Scientist: What surface of the target does this antibody Fv cover?

Colleague: It covers a patch made mostly of beta strands, with a short loop and a little helix, on an SsgA family sporulation and cell division regulator from Streptomyces. The structures and the binding verdicts drawn from their interfaces are all computed, not measured.

Scientist: Here is the target sequence: MPTHSALADVYMAVAGAGRVPFLAHLFYDSADPYTVQVQFFDRGTALARWHFDRQMLAEGLHRRVGEGDVAFRPHGTADGDEVLMELRDHTAPGLRTAVVGADTATVAEFLEHTYALVPAGTETLDLDGPLQDLLAR

And here is the starting Fv: VH: QVQLVQSGAEVKKPGASVKVSCKASGYTFTNYLMNWVRQATGQGLEWMGWIFPKSGQTGYAQKFQGRVTMTRNTSISTAYMELSSLRSEDTAVYYCARANLGDYGVSEDYWGQGTTVTVSS VL: QSVLTQPPSVSAAPGQKVTISCSGSSSDFASTDVSWYQQLPGTAPKLLIYDNNKRASGIPDRFSGSKSGTSATLGITGLQTGDEADYYCGTIDKSEKLGLVFGGGTKLTVL

Co-folded model of the target and the binder:
Amino acid sequence: MPTHSALADVYMAVAGAGRVPFLAHLFYDSADPYTVQVQFFDRGTALARWHFDRQMLAEGLHRRVGEGDVAFRPHGTADGDEVLMELRDHTAPGLRTAVVGADTATVAEFLEHTYALVPAGTETLDLDGPLQDLLAR
Amino acid sequence: QVQLVQSGAEVKKPGASVKVSCKASGYTFTNYLMNWVRQATGQGLEWMGWIFPKSGQTGYAQKFQGRVTMTRNTSISTAYMELSSLRSEDTAVYYCARANLGDYGVSEDYWGQGTTVTVSS
Amino acid sequence: QSVLTQPPSVSAAPGQKVTISCSGSSSDFASTDVSWYQQLPGTAPKLLIYDNNKRASGIPDRFSGSKSGTSATLGITGLQTGDEADYYCGTIDKSEKLGLVFGGGTKLTVL
């Protein structure tokens, strides 16, 4: 099944340290067409892997969306536009939340590649064989 | 055509530092990790660390933490590796290698020609 | 996992087939993809195989890779004297800074 990957810088506000850079590996597998996987790394050390709804992330580039553990919203900075990922981790003692900023253009480019693999609105279609041939016309 | 061209051979005394450069061409320098790997004569490959050129973030092997610094200059598509407090055991060929990071692994698809560093008294 | 084990040497005659094994002792190795590298005498390593079994660009199909559980294998058929080189397997250590882990290398002699 076709896949797409990209690396991105992301930033998290850490008390006493300002905006701290992290690395994110964005991954899309067309076999799981509704989901984008994001693995975060702190100076190479693997952190939690998140599974995001692709459509919700795409909408989050333009307006606040989401609820519960995951929300996205646009945010302007002096250095350009970001999408903010508001993430809630239930597994830690007490509730923990993080706000992670990623460059909007980088996330948009990644999503464009994923929609080239599986267009919006076709995620539920069986694209094998004759139906896929018909839709490609 | 992807190409990684490294700086020339170096001879150093113990206690000195060395800085090796790796100039990239033929691809978007800022989109890929750059690994640094060394190889002592007759020995295997030893990973030293990586840099992501867009942000300058690094990850260093524990063995080199505190002695290695990896930097870059994105305007000339060049990565640098500096190793301080050199010892004779640091005598090796030092390689830069571009990395493709996938979900389950990594591949070093292009390598520089290598830079020989000799540490002798 | 921090160690990948390869045989120190293998040999075969021109035209023959050889395999080179690579094994890891940890469960992390079972879940990671293996790459294979050729290092001709006096040169930099060159990628042969990535994602366990995919050939890099320009690599002839007489080079093949496979992985099952804790073991990976590089196969070379139709051996040529120009295949005489050191061969390394490599993977990542997901628990440690995206660190690369290499096998100790296998010297292939074509007799």
């Amino acid at each position: 099944m076709p896949t797409h990957s990209a690396l991105a810088d992301v930033y998290m506000a850490v008390a006493g340290a300002g905006r701290v850079p992290f690395l994110a590996h964005l991954f899309y597998d067309s076999a799981d067409p509704y989901t984008v996987q994001v693995q975060f790394f702190d100076r190479g050390t693997a952190l939690a892997r998140w599974h995001f709804d692709r459509q919700m992330l795409a909408e989050g580039l333009h307006r606040r969306v989401g609820e519960g553990d995951v929300a996205f919203r646009p945010h302007g900075t002096a250095d350009g536009d970001e999408v903010l990922m508001e993430l809630r981790d239930h597994t830690a003692p007490g509730l923990r939340t993080a706000v992670v900023g990623a460059d909007t253009a980088t996330v948009a480019e990644f999503l464009e590649h994923t929609y080239a693999l599986v267009p919006a609105g076709t995620e539920t279609l069986d694209l094998d064989g004759p139906l896929q041939d018909l839709l490609a016309r | 055509q992807v190409q990684l061209v490294q700086s020339g051979a170096e001879v150093k005394k113990p206690g000195a530092s060395v800085k090796v450069s790796c100039k990239a061409s033929g691809y978007t320098f800022t989109n890929y990790l750059m690994n640094w790997v060394r190889q002592a004569t007759g020995q295997g490959l030893e990973w030293m660390g990586w840099i992501f050129p867009k942000s300058g973030q690094t990850g260093y092997a524990q063995k080199f933490q505190g002695r290695v610094t990896m930097t870059r200059n994105t305007s000339i598509s060049t990565a640098y590796m500096e190793l301080s407090s050199l010892r004779s055991e640091d005598t090796a060929v030092y390689y830069c290698a571009r990395a493709n990071l996938g979900d389950y692994g990594v591949s070093e698809d292009y390598w520089g020609q290598g830079t020989t560093v000799t540490v002798s008294s | 996992q921090s160690v990948l084990t390869q045989p120190p040497s293998v040999s075969a005659a021109p035209g023959q087939k050889v395999t080179i094994s690579c094994s890891g002792s940890s469960s992390d190795f079972a879940s990671t993809d293996v790459s294979w590298y050729q290092q001709l005498p006096g040169t930099a390593p060159k990628l042969l195989i990535y994602d366990n079994n995919k050939r890099a660009s320009g690599i002839p199909d007489r080079f093949s890779g496979s992985k099952s559980g804790t073991s990976a294998t590089l196969g070379i058929t139709g051996l040529q004297t120009g295949d005489e080189a050191d061969y390394y397997c490599g993977t990542i250590d997901k628990s440690e800074k995206l660190g690369l882990v290499f096998g100790g290398g296998t010297k292939l002699t074509v007799l």

Numbering runs sequentially along each chain, and we'll mark binder residues VH or VL. What does VL K97T do?

Colleague: It is predicted to bind about as well as the start, which stays the current lead. A long, positive side chain in CDR-L3 becomes short and neutral, but neither version docks reliably enough to assign contacts.

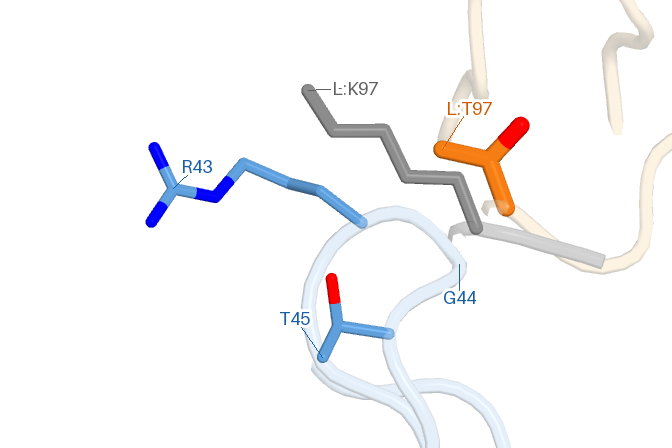
VL K97T is shown with the old side chain in gray, the new one in orange, and target R43, G44 and T45 in blue. These views use one predicted model apiece and draw its polar contacts as dashes; the text follows the consensus of the predictions, so the two can differ.

Scientist: And VH Q57R, in CDR-H2?

Colleague: That mutant is predicted to bind worse. Arginine adds length and positive charge in place of a neutral amide. With the placement uncertain before and after, no particular contact explains the loss.

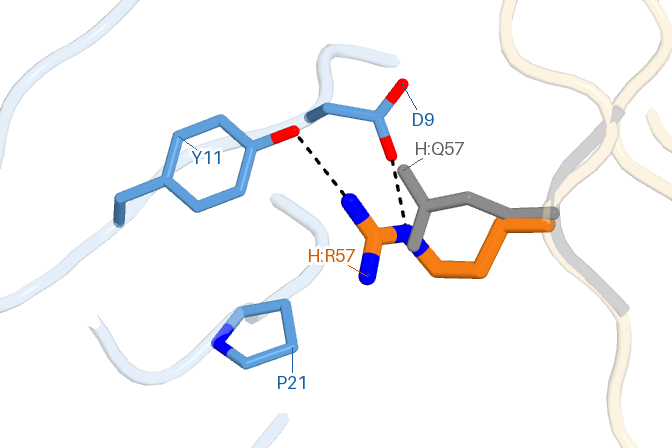
VH Q57R is shown with target D9, Y11 and P21, the old binder laid onto the new pose.

Scientist: What about VH S55D in the same loop?

Colleague: Predicted binding is worse here too. A small hydroxyl gives way to a negative carboxylate, but the pose remains too doubtful to say what it meets.

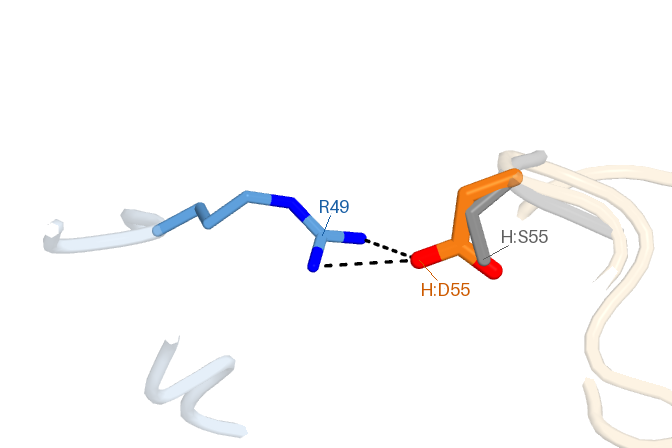
VH S55D is shown with target R49, the old binder laid onto the new pose.

Scientist: How does VH D103P, in CDR-H3, fare?

Colleague: It is predicted to bind far better and becomes the current lead. The Fv now has a credible pose, with the proline resting against target F27 and its backbone hydrogen bonding to target R49. A nonpolar ring plausibly suits that aromatic neighbor better than a carboxylate does, and proline may also steady the loop by restricting its backbone.

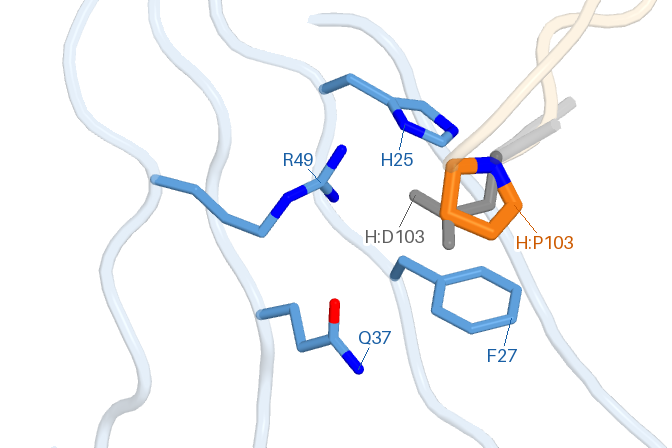
VH D103P is shown with target H25, F27, Q37 and R49.

Scientist: What happens with VH N31V and VH W50H together?

Colleague: The pair is predicted to bind far worse. In the current lead, VH N31 in CDR-H1 only grazes target L7, while VH W50 in CDR-H2 lies against target L23. The mutant has no dependable pose. Replacing a broad indole beside a leucine with a smaller, more polar ring could be costly, though the two mutations are not separated.

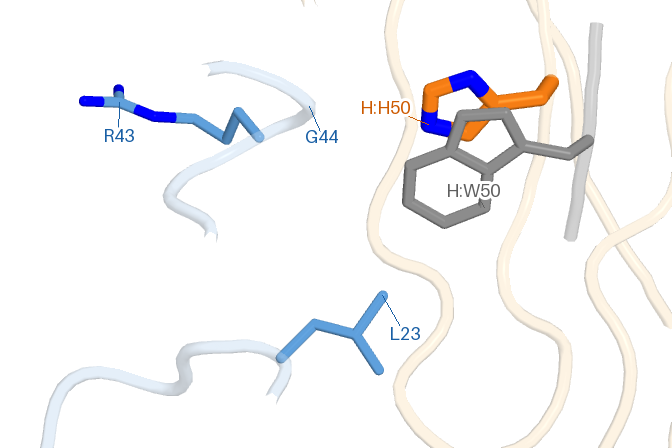
VH W50H is shown with target L23, R43 and G44.

Scientist: And VH N100D?

Colleague: Predicted binding is essentially unchanged, so the current lead stands. Neither the amide nor the similarly sized acid keeps a contact with the target from this CDR-H3 position, which may be why the charge matters little.

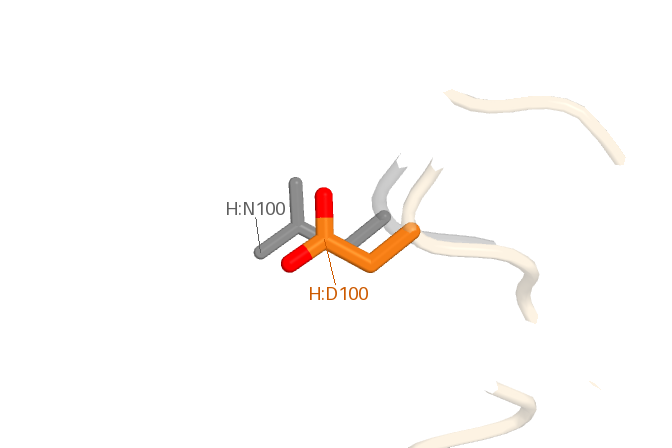
VH N100D is shown, with no target residue close enough to draw.

Scientist: What about VH E108L with VL E96D?

Colleague: This mutant is predicted to bind better, and both mutations enter the current lead. VH position 108, in CDR-H3, has no lasting target contact as either glutamate or leucine. In CDR-L3, VL E96 has none either, and the shorter aspartate just brushes target G44 and T45. Such light contact does not explain the gain or tell us which mutation supplies it.

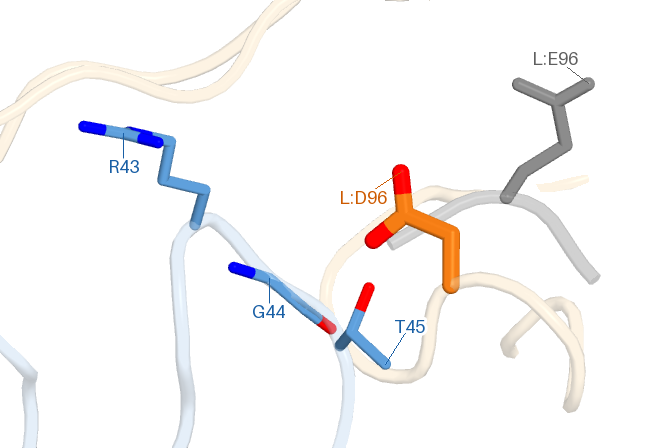
VL E96D is shown with target R43, G44 and T45.

Scientist: What does VH F52Y do?

Colleague: It is predicted to bind far worse. The CDR-H2 phenylalanine nestles against target L7, A8, D9 and L23. Tyrosine keeps the leucine contacts and hydrogen bonds to the backbone of target L7, but loses target A8 and D9. VH S55 also stops packing against target D9, as does VH Q57 against target L23. Accommodating the hydroxyl seems to disturb the loop's fit by more than a new hydrogen bond can repay.

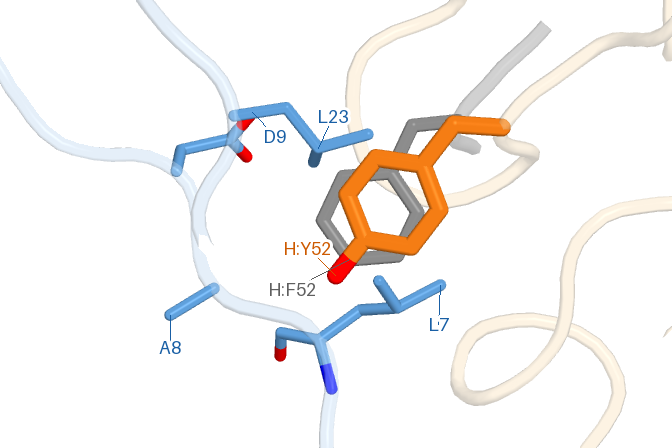
VH F52Y is shown with target L7, A8, D9 and L23.

Scientist: How about VH L101H combined with VL K97T?

Colleague: Far worse binding is predicted. In CDR-H3, histidine retains the backbone hydrogen bonds to target S5 and H25 and the packing against H25, but loses leucine's contact with target L7. VL T97 preserves lysine's backbone bond to target G44 and contact with target A46, and adds a hydrogen bond to the G44 backbone.

Elsewhere, VH K54 gains a hydrogen bond to target T106 and VL D96 settles against target G44, while VL L98 loses its backbone bond to that glycine. The lost hydrophobic contact with target L7 is a plausible cause, but neither mutation appears alone in this background.

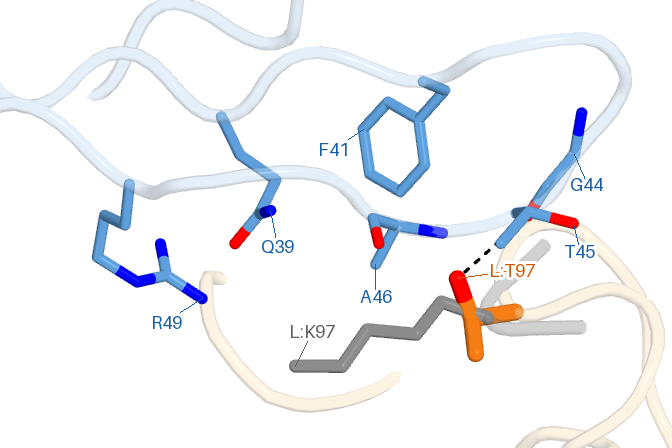
VL K97T is shown with target Q39, F41, G44, T45, A46 and R49.

Scientist: And VH S55G with VL D96F?

Colleague: They leave predicted binding about level, and neither is kept. Glycine holds the backbone hydrogen bond to target D9 while giving up serine's side-chain bond and packing there. VL F96 only skims target G44 and T45, as aspartate does. The serine hydroxyl thus looks dispensable, unless the two mutations offset each other.

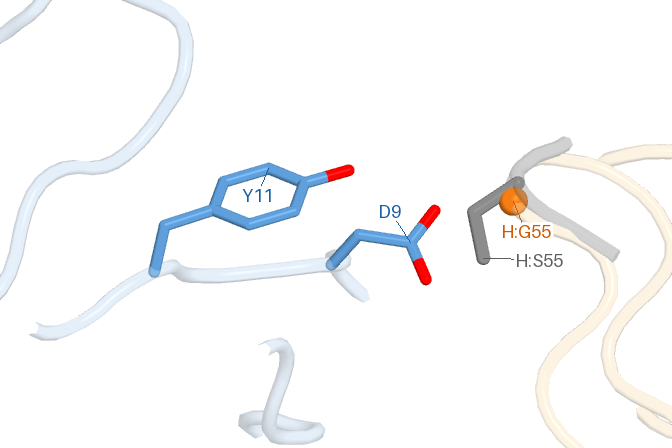
VH S55G is shown with target D9 and Y11.

Scientist: What comes of VH S55K plus VH P103V?

Colleague: That combination is predicted to bind far worse. Lysine still touches target D9 but loses serine's hydrogen bonds to it, so an opposite charge does not guarantee a good fit. Valine retains proline's contacts with target F27 and R49, although it cannot constrain the backbone as a ring does. Lost bonds, a looser loop, or both could be responsible.

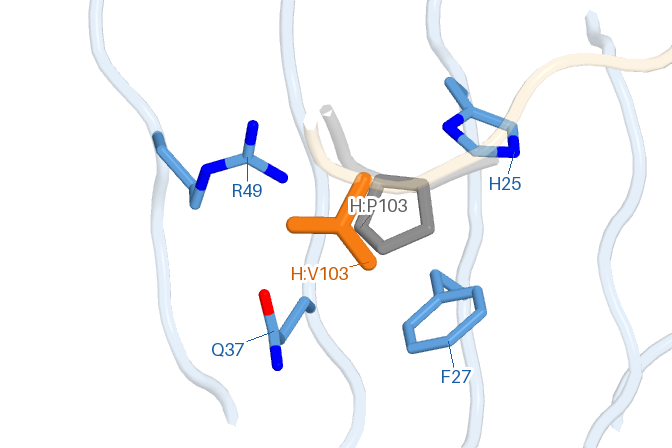
VH P103V is shown with target H25, F27, Q37 and R49.

Scientist: What about VH G102P and VH Y104T, both in CDR-H3?

Colleague: The prediction is for far worse binding. VH Y104 leans on target R49, and the shorter threonine holds no target contact. Proline, like the glycine it replaces, scarcely meets target H25, but it permits far fewer backbone shapes. The cost may come from removing an aromatic face beside arginine or from straining the loop.

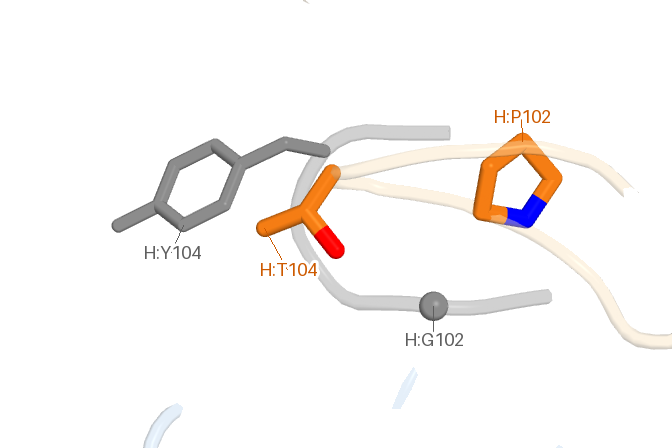
VH G102P and VH Y104T are shown with the old binder laid onto the new pose and no target residue close enough to draw.

Scientist: How do VL D96Y and VL L98F fare in CDR-L3?

Colleague: Together they are predicted to bind worse. VL L98 sits against target F41 and G44 and makes a backbone-to-backbone hydrogen bond with the glycine. Phenylalanine keeps target F41 and reaches target L7, L23 and H25, but lets go of G44. VL Y96 grazes target G44 and no longer T45. The bulkier pair may fit the target's loop less well despite the wider reach.

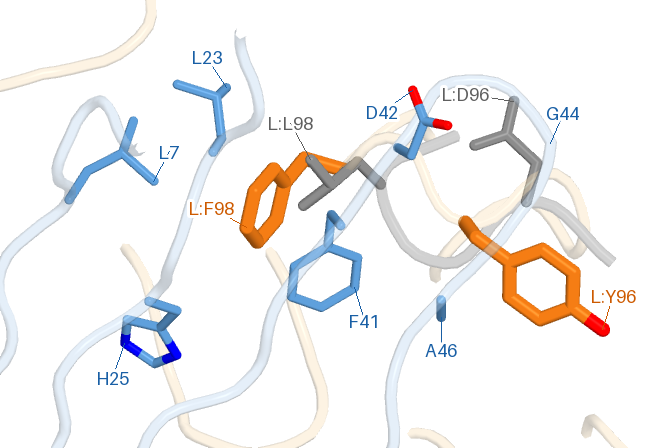
VL L98F and VL D96Y are shown with target L7, L23, H25, F41, D42, G44 and A46.

Scientist: And VL D96E on its own?

Colleague: It makes no appreciable difference to predicted binding, so aspartate stays. Restoring glutamate removes the faint contact with target G44 and T45. This suggests that VH E108L supplies most of the earlier paired gain, for a reason the contacts do not reveal.

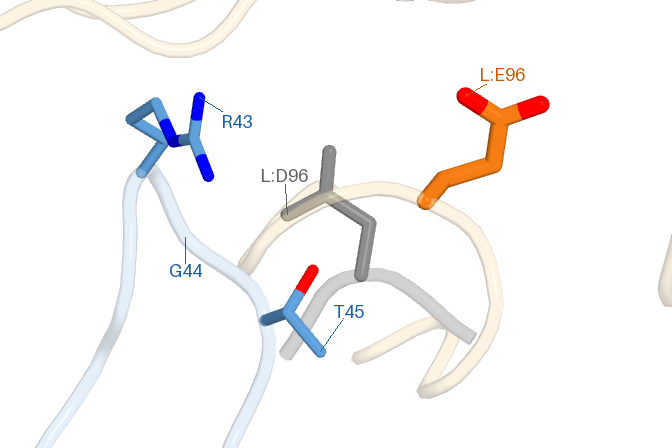
VL D96E is shown with target R43, G44 and T45.

Scientist: What does VH S55D do in the current lead?

Colleague: Here it is predicted to bind far worse. Serine packs against target D9 and hydrogen bonds to it through both backbone and side chain, whereas the mutant cannot be placed with confidence. Repulsion between neighboring carboxylates is a reasonable inference. Taken with the glycine and lysine mutants, each of which carries a second mutation, this points toward a small, uncharged residue.

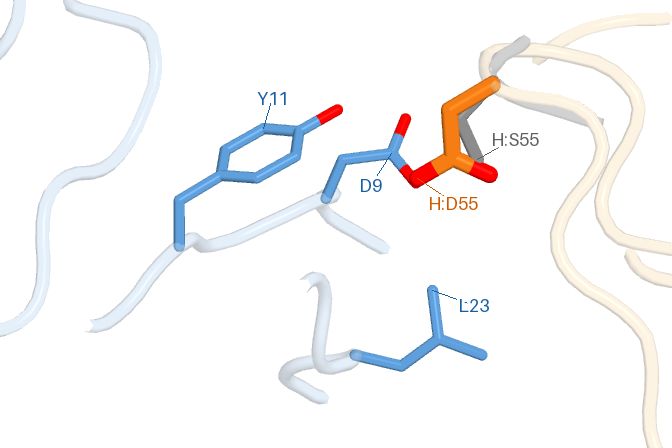
VH S55D is shown with target D9, Y11 and L23, the mutant laid onto the earlier design's pose.

Scientist: What about VL I92S?

Colleague: It is predicted to bind better and becomes the current lead. Neither isoleucine nor serine has a persistent target contact at this CDR-L3 position. Nearby, VL D96 now packs against target G44, while VL L98 loses both its packing and its backbone bond there. The smaller, polar side chain may let the loop settle differently, though the contacts do not clearly explain the gain. That VL L98 backbone bond appears unnecessary, so its loss alone is unlikely to explain the earlier setbacks.

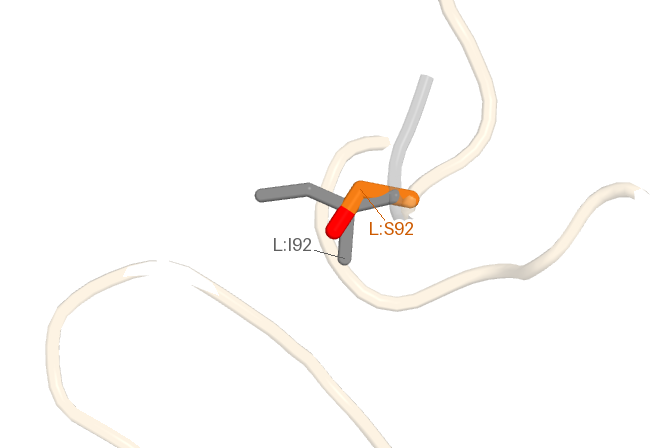
VL I92S is shown, with no target residue close enough to draw.

Scientist: Which design comes out best overall?

Colleague: The one carrying VH D103P, VH E108L, VL I92S and VL E96D. It is predicted to bind far better than the start, with a confidently modelled interface. Its sequence is: VH: QVQLVQSGAEVKKPGASVKVSCKASGYTFTNYLMNWVRQATGQGLEWMGWIFPKSGQTGYAQKFQGRVTMTRNTSISTAYMELSSLRSEDTAVYYCARANLGPYGVSLDYWGQGTTVTVSS VL: QSVLTQPPSVSAAPGQKVTISCSGSSSDFASTDVSWYQQLPGTAPKLLIYDNNKRASGIPDRFSGSKSGTSATLGITGLQTGDEADYYCGTSDKSDKLGLVFGGGTKLTVL

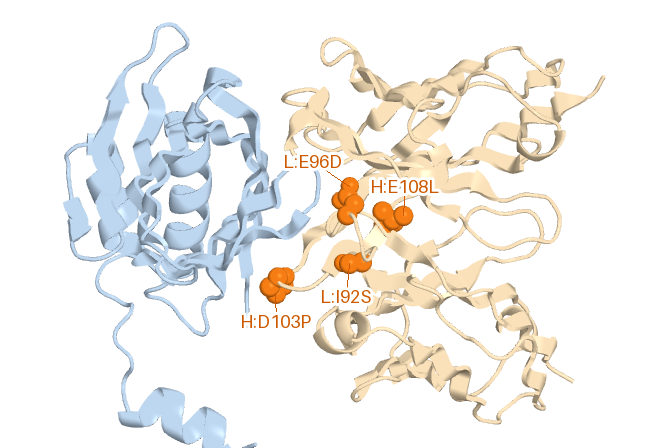
The whole final complex is shown with the target in pale blue, the binder in pale orange, and side chains that differ from the start as orange spheres.

Scientist: So what does this target want from a binder?

Colleague: The predictions favor nonpolar cover for its strands, with VH L33 on target L7, VH W50 on target L23, and VH F52 spanning both leucines. Beside them, neutral polar groups suit target D9. The small VH S55 and the longer VH Q57 both hydrogen bond to it, and the glutamine also bonds to the backbone of target F22 and packs against target P21 and L23.

In CDR-H3, they favor leucine at VH 101 against target H25, proline at VH 103 against target F27, and an aromatic ring at VH 104 against target R49. In CDR-L3, VL K97 and VL L98 cover target F41, with the lysine also touching target A46 and pairing backbones with target G44. VL 96 appears fairly tolerant, while serine at VL 92 and probably leucine at VH 108 help indirectly.

The predictions argue against aspartate at VH 55 or 103, tyrosine at VH 52 and, on less certain structural grounds, arginine at VH 57. The paired mutants also suggest caution about lysine at VH 55, shrinking VH W50 or VH Y104, making VH L101 polar, altering the glycine and proline at VH 102 and 103, or enlarging VL L98.